Student: The target is the transcription regulator PadR N-terminal domain-containing protein from Corynebacterium.

Target sequence: MYDITINHGPADDCCGGYGGHGHRRRRRMHGRHGYHGHHGGHGRRGRGRGGRAGRGDLRQVILVLLADEPMHGYQLISEIDERTEGAWTPSPGGIYPNLSLLEDEGLITMSVEEGRKLATLTAEGRARVEANPGWAGILDDYRERSDEDPRGRYGRAFRELKEAVREAGVDKQEEVAEIIAAAAERIRGL

Starting minibinder: SNPYFADFLDLEEKFREEQGPGYDRNPLYGAFNDYLQEKHGLSFSEAAAIIPEIEAEFEAYLQ

Structure prediction before any mutation:
């Protein structure tokens, strides 16, 4: 049986600060102190490349979450978003390739449950989590760092606003416009 | 453009029709990964590798 589970979540875009969305256009323009999610070999030197430790963080968090229970890829996205209070919402385009890599490494298996693929930690995956107890703190680090960074809170707030606008629908667009205009006026008064 | 994007849009329309305009998109991408495997014979890893391109194309489409 095909069953689509829907939770009313604000999962339209990731947190602001990456290219493409959350902003109109921001591209990767500055790599200068984008160490915040970058790599390169200076500052917060990463151990890999790619989003620096970013992809390593996602793999590690996936394994930590699966040590608690098996999950679908979409549940992993929701869980990370919830535990970081919106500071980090991985995208499907990040989650699925990482699940594929973890399966290729023998750390998880993917099986069908209720018509969807469910990820389950293997014995080797569990051993890897147990050998790295510091991984359990990664989600808290993202939440705490974002609380101190206004850009992270702006990104979450805008994402929530965009989702609320979409959920309101076209029937409410005049009321939504009035709310947004009032917010803009209040911001200008600061 | 990705050759599977039209199939993705068909699946997205089905989700939106069944669940309303505020539906959660994350299960959609999981369902599309399964669709690629069932209908096009891709392995999980082949289908998973397509998801980033589909996501990027869909986000551009929504602009």
């Amino acid at each position: 049986m095909y069953d689509i589970t829907i939770n009313h979540g604000p999962a339209d875009d990731c947190c602001g600060g990456y290219g493409g969305h959350g902003h109109r256009r921001r591209r990767r323009m500055h790599g200068r102190h984008g160490y915040h999610g970058h790599h390169g070999g200076h500052g917060r030197r990463g151990r890999g490349r790619g989003g620096r430790a970013g992809r390593g963080d996602l793999r590690q968090v996936i394994l930590v979450l699966l040590a608690d229970e098996p999950m679908h890829g979409y549940q992993l996205i929701s869980e990370i978003d919830e535990r970081t209070e919106g500071a980090w919402t991985p995208s499907p385009g990040g989650i699925y390739p990482n699940l594929s890599l973890l399966e290729d490494e023998g750390l998880i298996t993917m099986s069908v449950e209720e018509g969807r693929k469910l990820a389950t930690l293997t014995a080797e995956g569990r051993a890897r989590v147990e050998a790295n107890p510091g991984w359990a703190g990664i989600l808290d680090d993202y939440r705490e760092r974002s609380d101190e960074d206004p850009r992270g809170r702006y990104g979450r707030a805008f994402r929530e606003l965009k989702e609320a606008v979409r959920e309101a629908g076209v029937d409410k667009q005049e009321e939504v416009a009035e709310i947004i205009a009032a917010a803009a006026e209040r911001i200008r008064g600061l | 453009s990705n050759p599977y994007f039209a199939d993705f849009l068909d699946l997205e329309e089905k989700f939106r029709e069944e669940q309303g305009p505020g539906y959660d998109r994350n299960p959609l991408y999981g369902a599309f990964n399964d669709y690629l495997q069932e209908k096009h014979g891709l392995s999980f890893s082949e289908a998973a590798a397509i998801i980033p391109e589909i996501e990027a194309e869909f986000e551009a489409y929504l602009q």

All structures and binding changes here are computed predictions, not measurements.

What happens when the binder's Gly30 goes to Ala?

Tutor: The mutant scores level with the starting design, which stays the parent. In binder helix 2, Gly30 grazes target Tyr96, whereas Ala rests against target Tyr74. The binder shifts and its Pro27 loses Tyr74, so one contact may simply replace another.

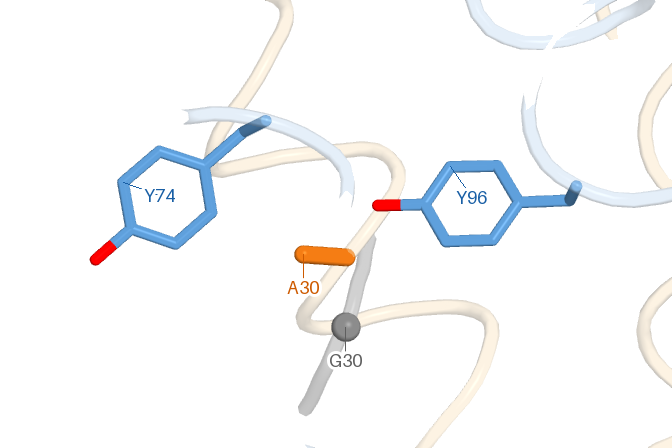
Gly30 to Ala, with the old residue gray, the new one orange, and target Tyr74 and Tyr96 blue. The close-ups each come from a single predicted structure, whose polar contacts are dashed; a bond that most other predictions lack is treated as absent in the text.

Student: What about Arg25 to Lys together with Gly30 to Ala?

Tutor: Predicted binding is about unchanged. The binder sits differently, but position 25, in helix 2, has no lasting target contact with either side chain, and Ala30 only brushes target Tyr96, as Gly does.

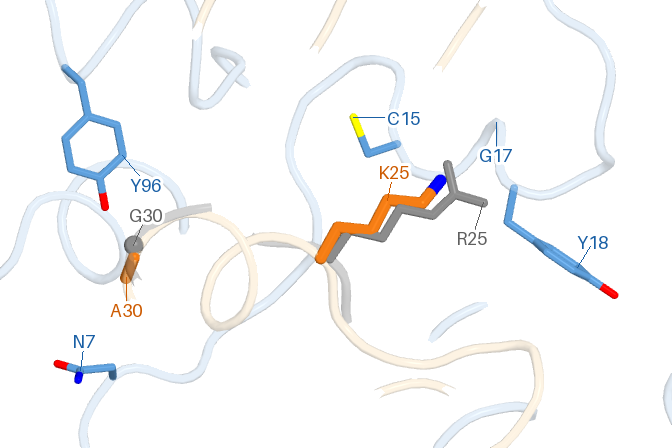
Arg25 to Lys and Gly30 to Ala, with the parent overlaid on the new pose, near target Tyr18 and Tyr96.

Student: And Ala31 to Leu with Phe44 to Asp?

Tutor: That pair is predicted to weaken binding. Ala31, in helix 2, makes no steady contact, but Phe44, in helix 3, lies against target Tyr96, Leu99, Ser100 and Met110. A carboxylate probably suits that largely hydrophobic patch poorly, though the mutant cannot be placed reliably and neither edit is tested alone.

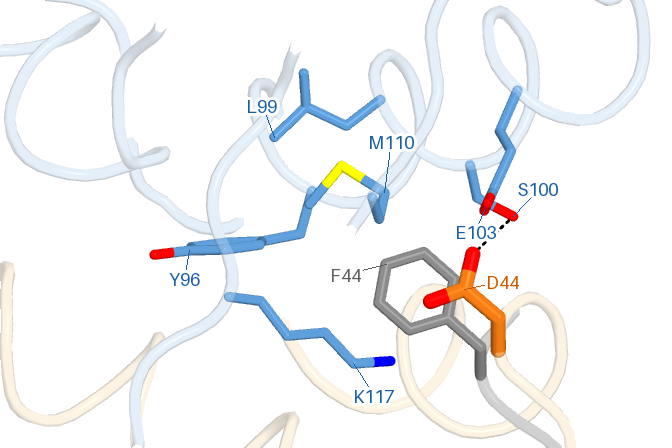
Phe44 to Asp among target Tyr96, Leu99, Ser100 and Met110.

Student: What does Gln63 to Val do?

Tutor: It scores about the same as the parent. The pose moves, but neither residue engages the target from the binder's C-terminal tip.

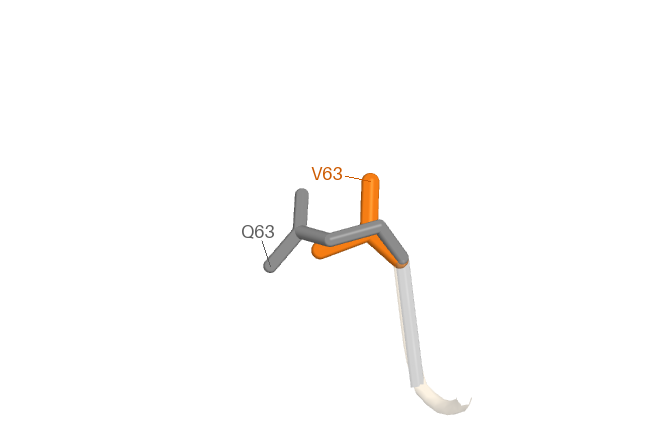
Gln63 to Val, with the parent overlaid on the new pose and no target residue nearby.

Student: How about Arg16 to Lys, Gly22 to Phe and Gly30 to Ala?

Tutor: This mutant is predicted to bind more tightly and becomes the parent. In a different pose, loop residue Phe22 reaches target Val165, where Gly has no partner, and Ala30 meets target Tyr74 instead of skimming Tyr96. Position 16, in helix 1, stays unengaged. The added nonpolar contact may help, but no single edit can take the credit.

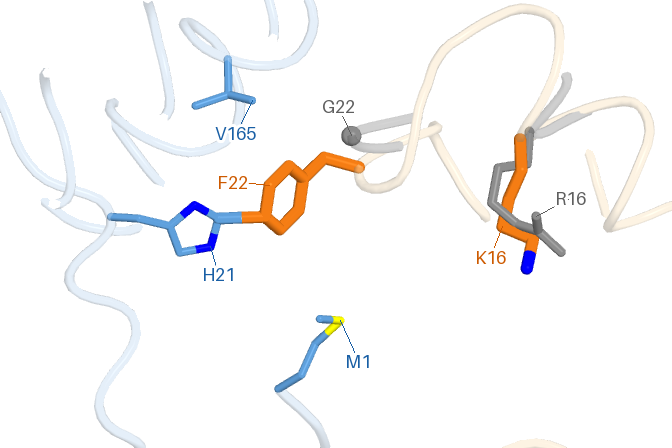
Gly22 to Phe and Arg16 to Lys, with the parent overlaid on the new pose, near target Met1, His21 and Val165.

Student: What follows from Glu55 to Val?

Tutor: The edit is predicted to destabilize the complex. From helix 3, Glu55 hydrogen-bonds to target Ser91 and the backbone of Gly93. Val's side chain can do neither and leans on target Pro92 instead. Even with binder Pro27 regaining target Tyr74, packing apparently does not repay the lost bonds.

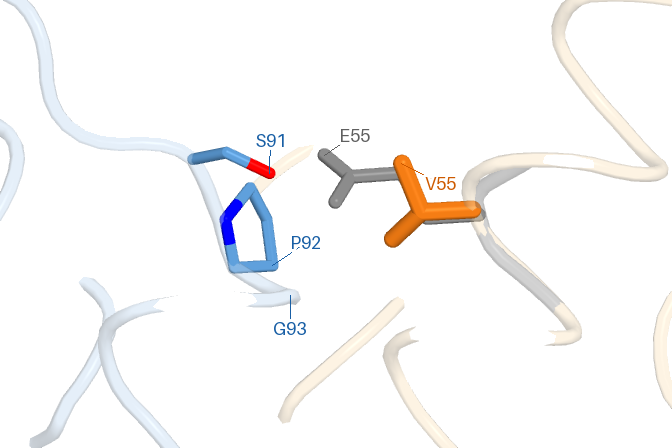
Glu55 to Val, with the parent overlaid on the new pose, beside target Ser91, Pro92 and Gly93.

Student: And Phe22 to Gly with Asn33 to Leu?

Tutor: Together they are predicted to strengthen binding, and both carry forward. Restoring Gly22 gives up target Val165. In helix 2, however, Leu33 settles against target Tyr96, which Asn hardly reaches. A hydrophobic side chain on that aromatic ring plausibly outweighs the lost loop contact.

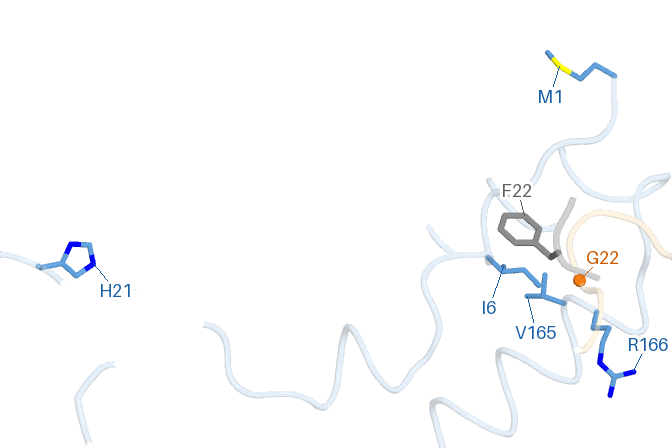
Phe22 to Gly near target Met1, His21, Val165 and Arg166.

Student: What about Arg25 to Lys with Leu33 to Asn?

Tutor: The mutant scores far below the parent. Lys25 picks up only a glancing contact with target Lys162, while Asn33 loses most of Leu's contact with target Tyr96. Since the earlier mutant containing Lys25 is neutral, losing Leu33 is the likelier cause.

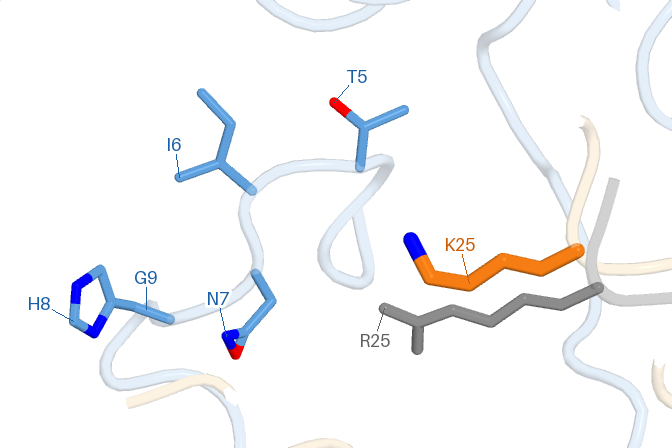
Arg25 to Lys near target Thr5, Ile6, Asn7, His8 and Gly9.

Student: How do Pro21 to Arg, Gly22 to Pro and Glu59 to Lys fare?

Tutor: Weaker binding is predicted. Loop positions 21 and 22 hold no target contact before or after, and Lys59, in helix 3, removes a like-charge pairing with target Asp12, which ought to help. The contacts don't explain this result.

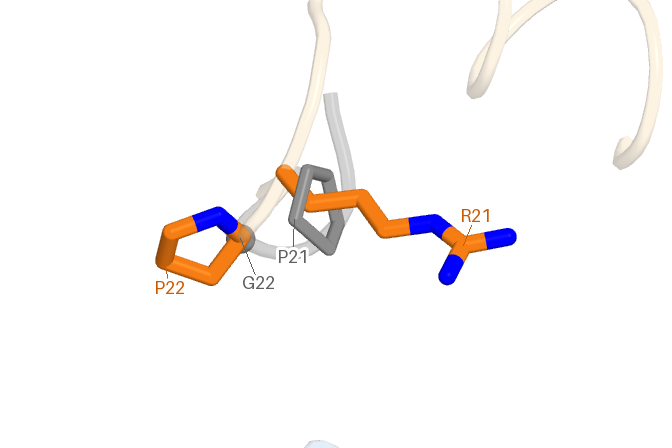
Pro21 to Arg and Gly22 to Pro, with the parent overlaid on the new pose and no target residue nearby.

Student: And Tyr23 to Phe, Arg25 to Tyr and Phe44 to Ser?

Tutor: These are predicted to destabilize the complex greatly, and no dependable pose emerges. Of the original residues, only Phe44 steadily touches the target. Small, polar Ser probably cannot cover the patch around target Leu99 and Met110, although the other edits may contribute.

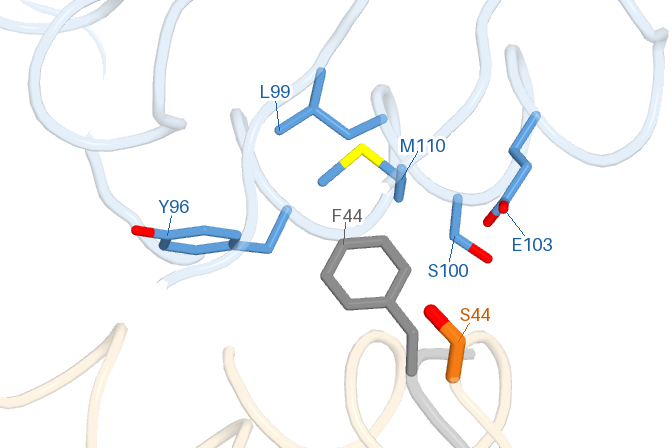
Phe44 to Ser among target Tyr96, Leu99, Ser100 and Met110.

Student: What happens with Ser45 to Thr and Pro52 to Gln?

Tutor: This mutant is predicted to bind more weakly. Both helix 3 positions keep their target partners: 45 hydrogen-bonds to Ser100, and 52 sits against Gly93 and Pro97. But the binder shifts and its Ile51 loses target Tyr96, suggesting that larger side chains here disturb the neighboring fit.

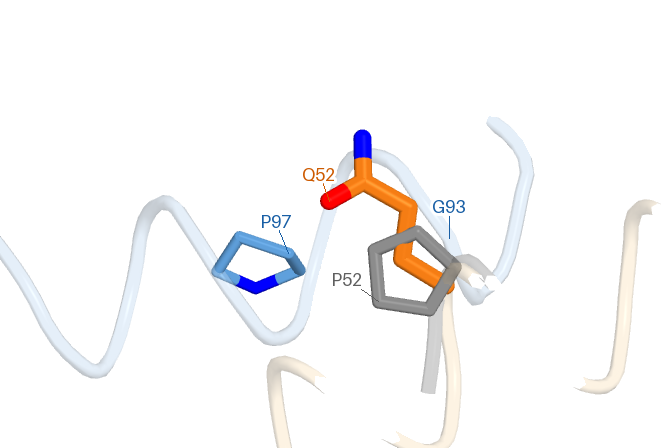
Pro52 to Gln beside target Gly93 and Pro97.

Student: What about Ile51 to Phe?

Tutor: That edit alone is predicted to weaken binding sharply. Ile51 fits against target Pro92 and Tyr96, whereas the mutant has no trustworthy placement. Phe is hydrophobic too, so its bulk or flat shape is the likely problem.

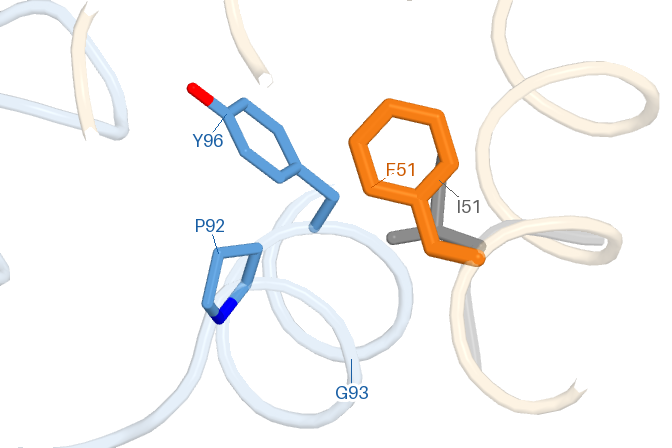
Ile51 to Phe beside target Pro92, Gly93 and Tyr96.

Student: And Tyr23 to Arg with Tyr29 to Glu?

Tutor: The pair scores far below the parent, leaving the binder's position uncertain. Loop residue Tyr23 has no steady partner, but Tyr29, in helix 2, covers target Pro92. Aromatic rings pair well with proline, so putting a charge there may account for much of the loss.

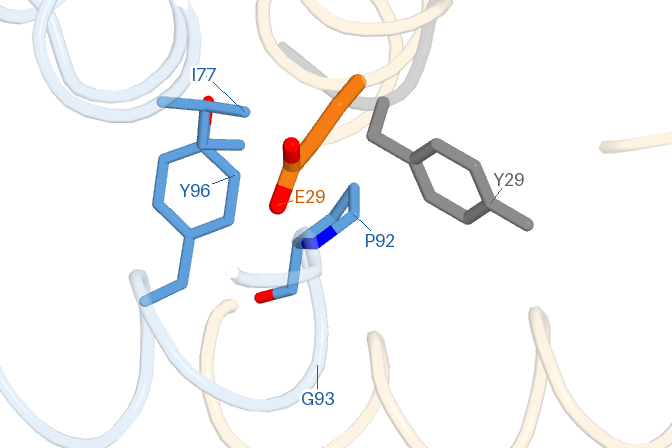
Tyr29 to Glu, overlaid on the parent's pose, near target Ile77, Pro92 and Tyr96.

Student: How about Pro21 to Glu with Arg25 to Lys?

Tutor: The prediction is essentially unchanged, so the parent stays. The pose shifts, but neither position holds on to the target before or after.

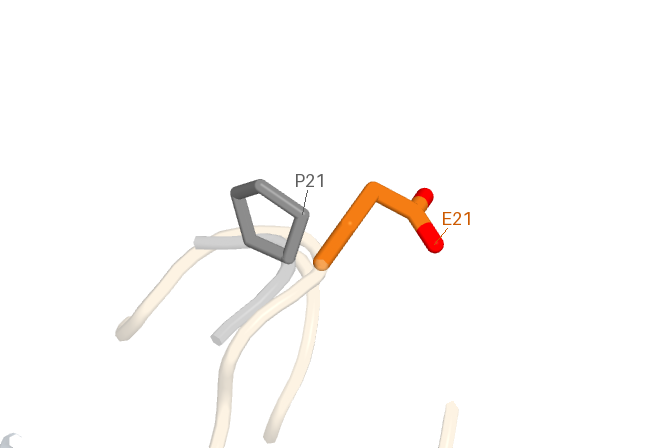
Pro21 to Glu, with the parent overlaid on the new pose and no target residue nearby.

Student: What do Gly22 to Asp, Asn26 to His and Leu33 to Gly do?

Tutor: They are predicted to weaken binding greatly. In the parent, Gly22 is free of the target, while helix 2 sets Asn26 on target Ile77 and Leu33 on target Tyr96. Removing Leu's side chain is a plausible cause, but with three edits and no reliable pose, the blame cannot be assigned.

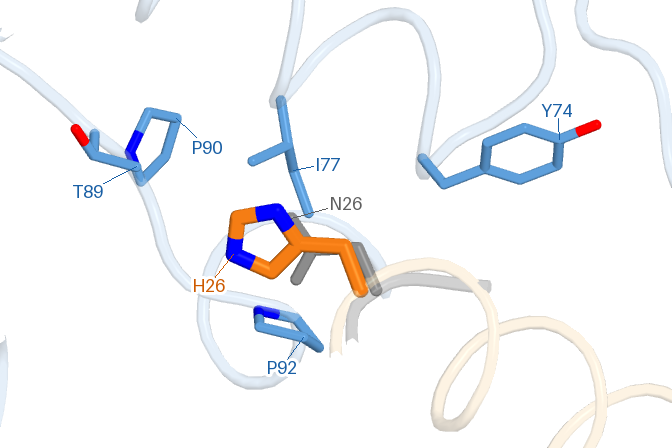
Asn26 to His, overlaid on the parent's pose, near target Tyr74, Ile77 and Pro92.

Student: And Asp24 to Gln, Phe44 to Gly and Glu59 to Arg?

Tutor: The mutant is predicted to bind far more weakly, with no convincing placement. Loop residue Asp24 has no steady contact, and replacing Glu59 should ease repulsion from target Asp12. That points to the missing Phe44 ring, in line with the Asp and Ser mutants.

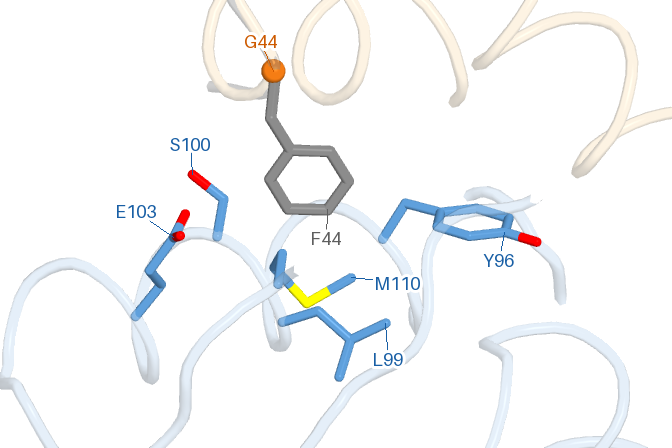
Phe44 to Gly, overlaid on the parent's pose, among target Tyr96, Leu99, Ser100 and Met110.

Student: What about Pro21 to Glu with Tyr29 to Leu?

Tutor: It scores below the parent. Position 21 stays out of contact, and Leu29 still meets target Pro92. The shifted binder even adds contacts, from Asn26 to target Pro92 and Ile51 to target Gly93, so contacts alone don't explain the drop. Because Glu21 also appears in a neutral mutant, a preference for the ring at 29 seems likely.

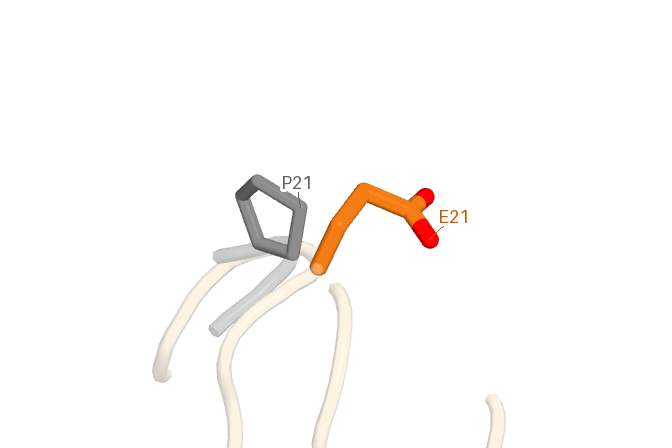
Pro21 to Glu, with the parent superimposed on the new pose and no target residue in range.

Student: And Pro27 to Lys?

Tutor: This edit is predicted to stabilize the complex and is kept. Pro27, early in helix 2, only grazes target Tyr74 in the parent, while Lys lies against it in a shifted pose. Its long chain can cover an aromatic face, and its positive charge may also favor the ring.

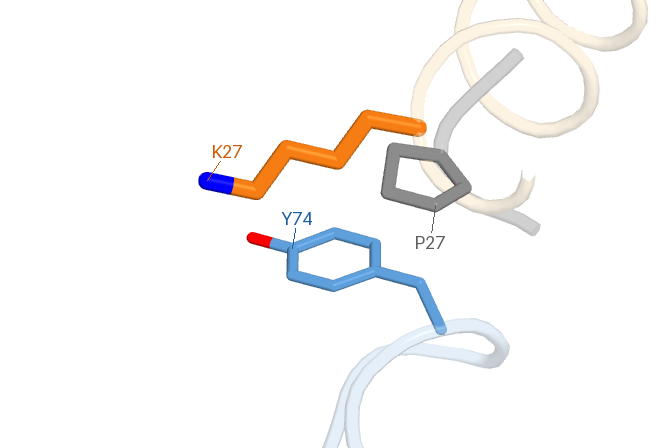
Pro27 to Lys beside target Tyr74.

Student: Which design is best overall?

Tutor: That Lys27 mutant, which scores far above the start and has a confidently predicted interface. It carries Arg16 to Lys, Pro27 to Lys, Gly30 to Ala and Asn33 to Leu.

Final sequence: SNPYFADFLDLEEKFKEEQGPGYDRNKLYAAFLDYLQEKHGLSFSEAAAIIPEIEAEFEAYLQ

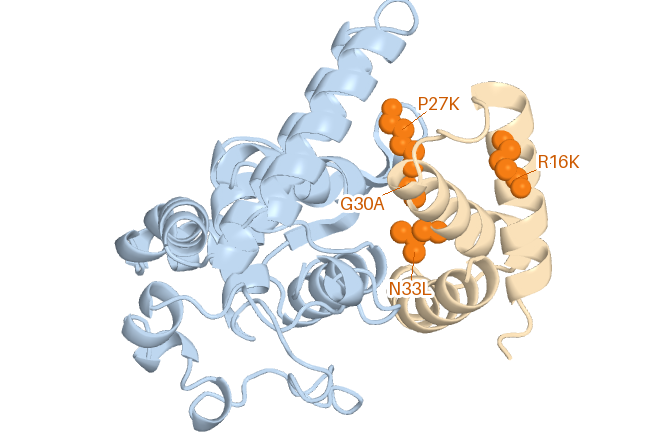
The final complex, with the target pale blue, the binder pale orange, and side chains that differ from the start as orange spheres.

Student: So what does this target want from a binder?

Tutor: The predictions favor close hydrophobic packing by binder helices 2 and 3 along the target helix bearing Tyr96. Binder Leu33, Phe44, Ala48 and Ile51 gather around that tyrosine, with the large Phe44 ring also reaching target Leu99 and Met110. Aromatic Tyr29 suits target Pro92, compact Pro52 fits target Gly93 and Pro97, and long Lys27 suits target Tyr74, with Asn26 resting on target Ile77.

Polar side chains complete the modelled interface. Binder Glu55 hydrogen-bonds to target Ser91 and Gly93, Ser45 to target Ser100, and Gln37, which is never edited, to target Lys117.

The predictions argue against small or polar residues at binder positions 33 and 44, losing the ring at 29, a bulky ring at 51, enlarging 45 and 52 together, and trading Glu55's hydrogen bonds for packing. Only the warnings at 51 and 55 rest on single edits; the others are inferred from combinations.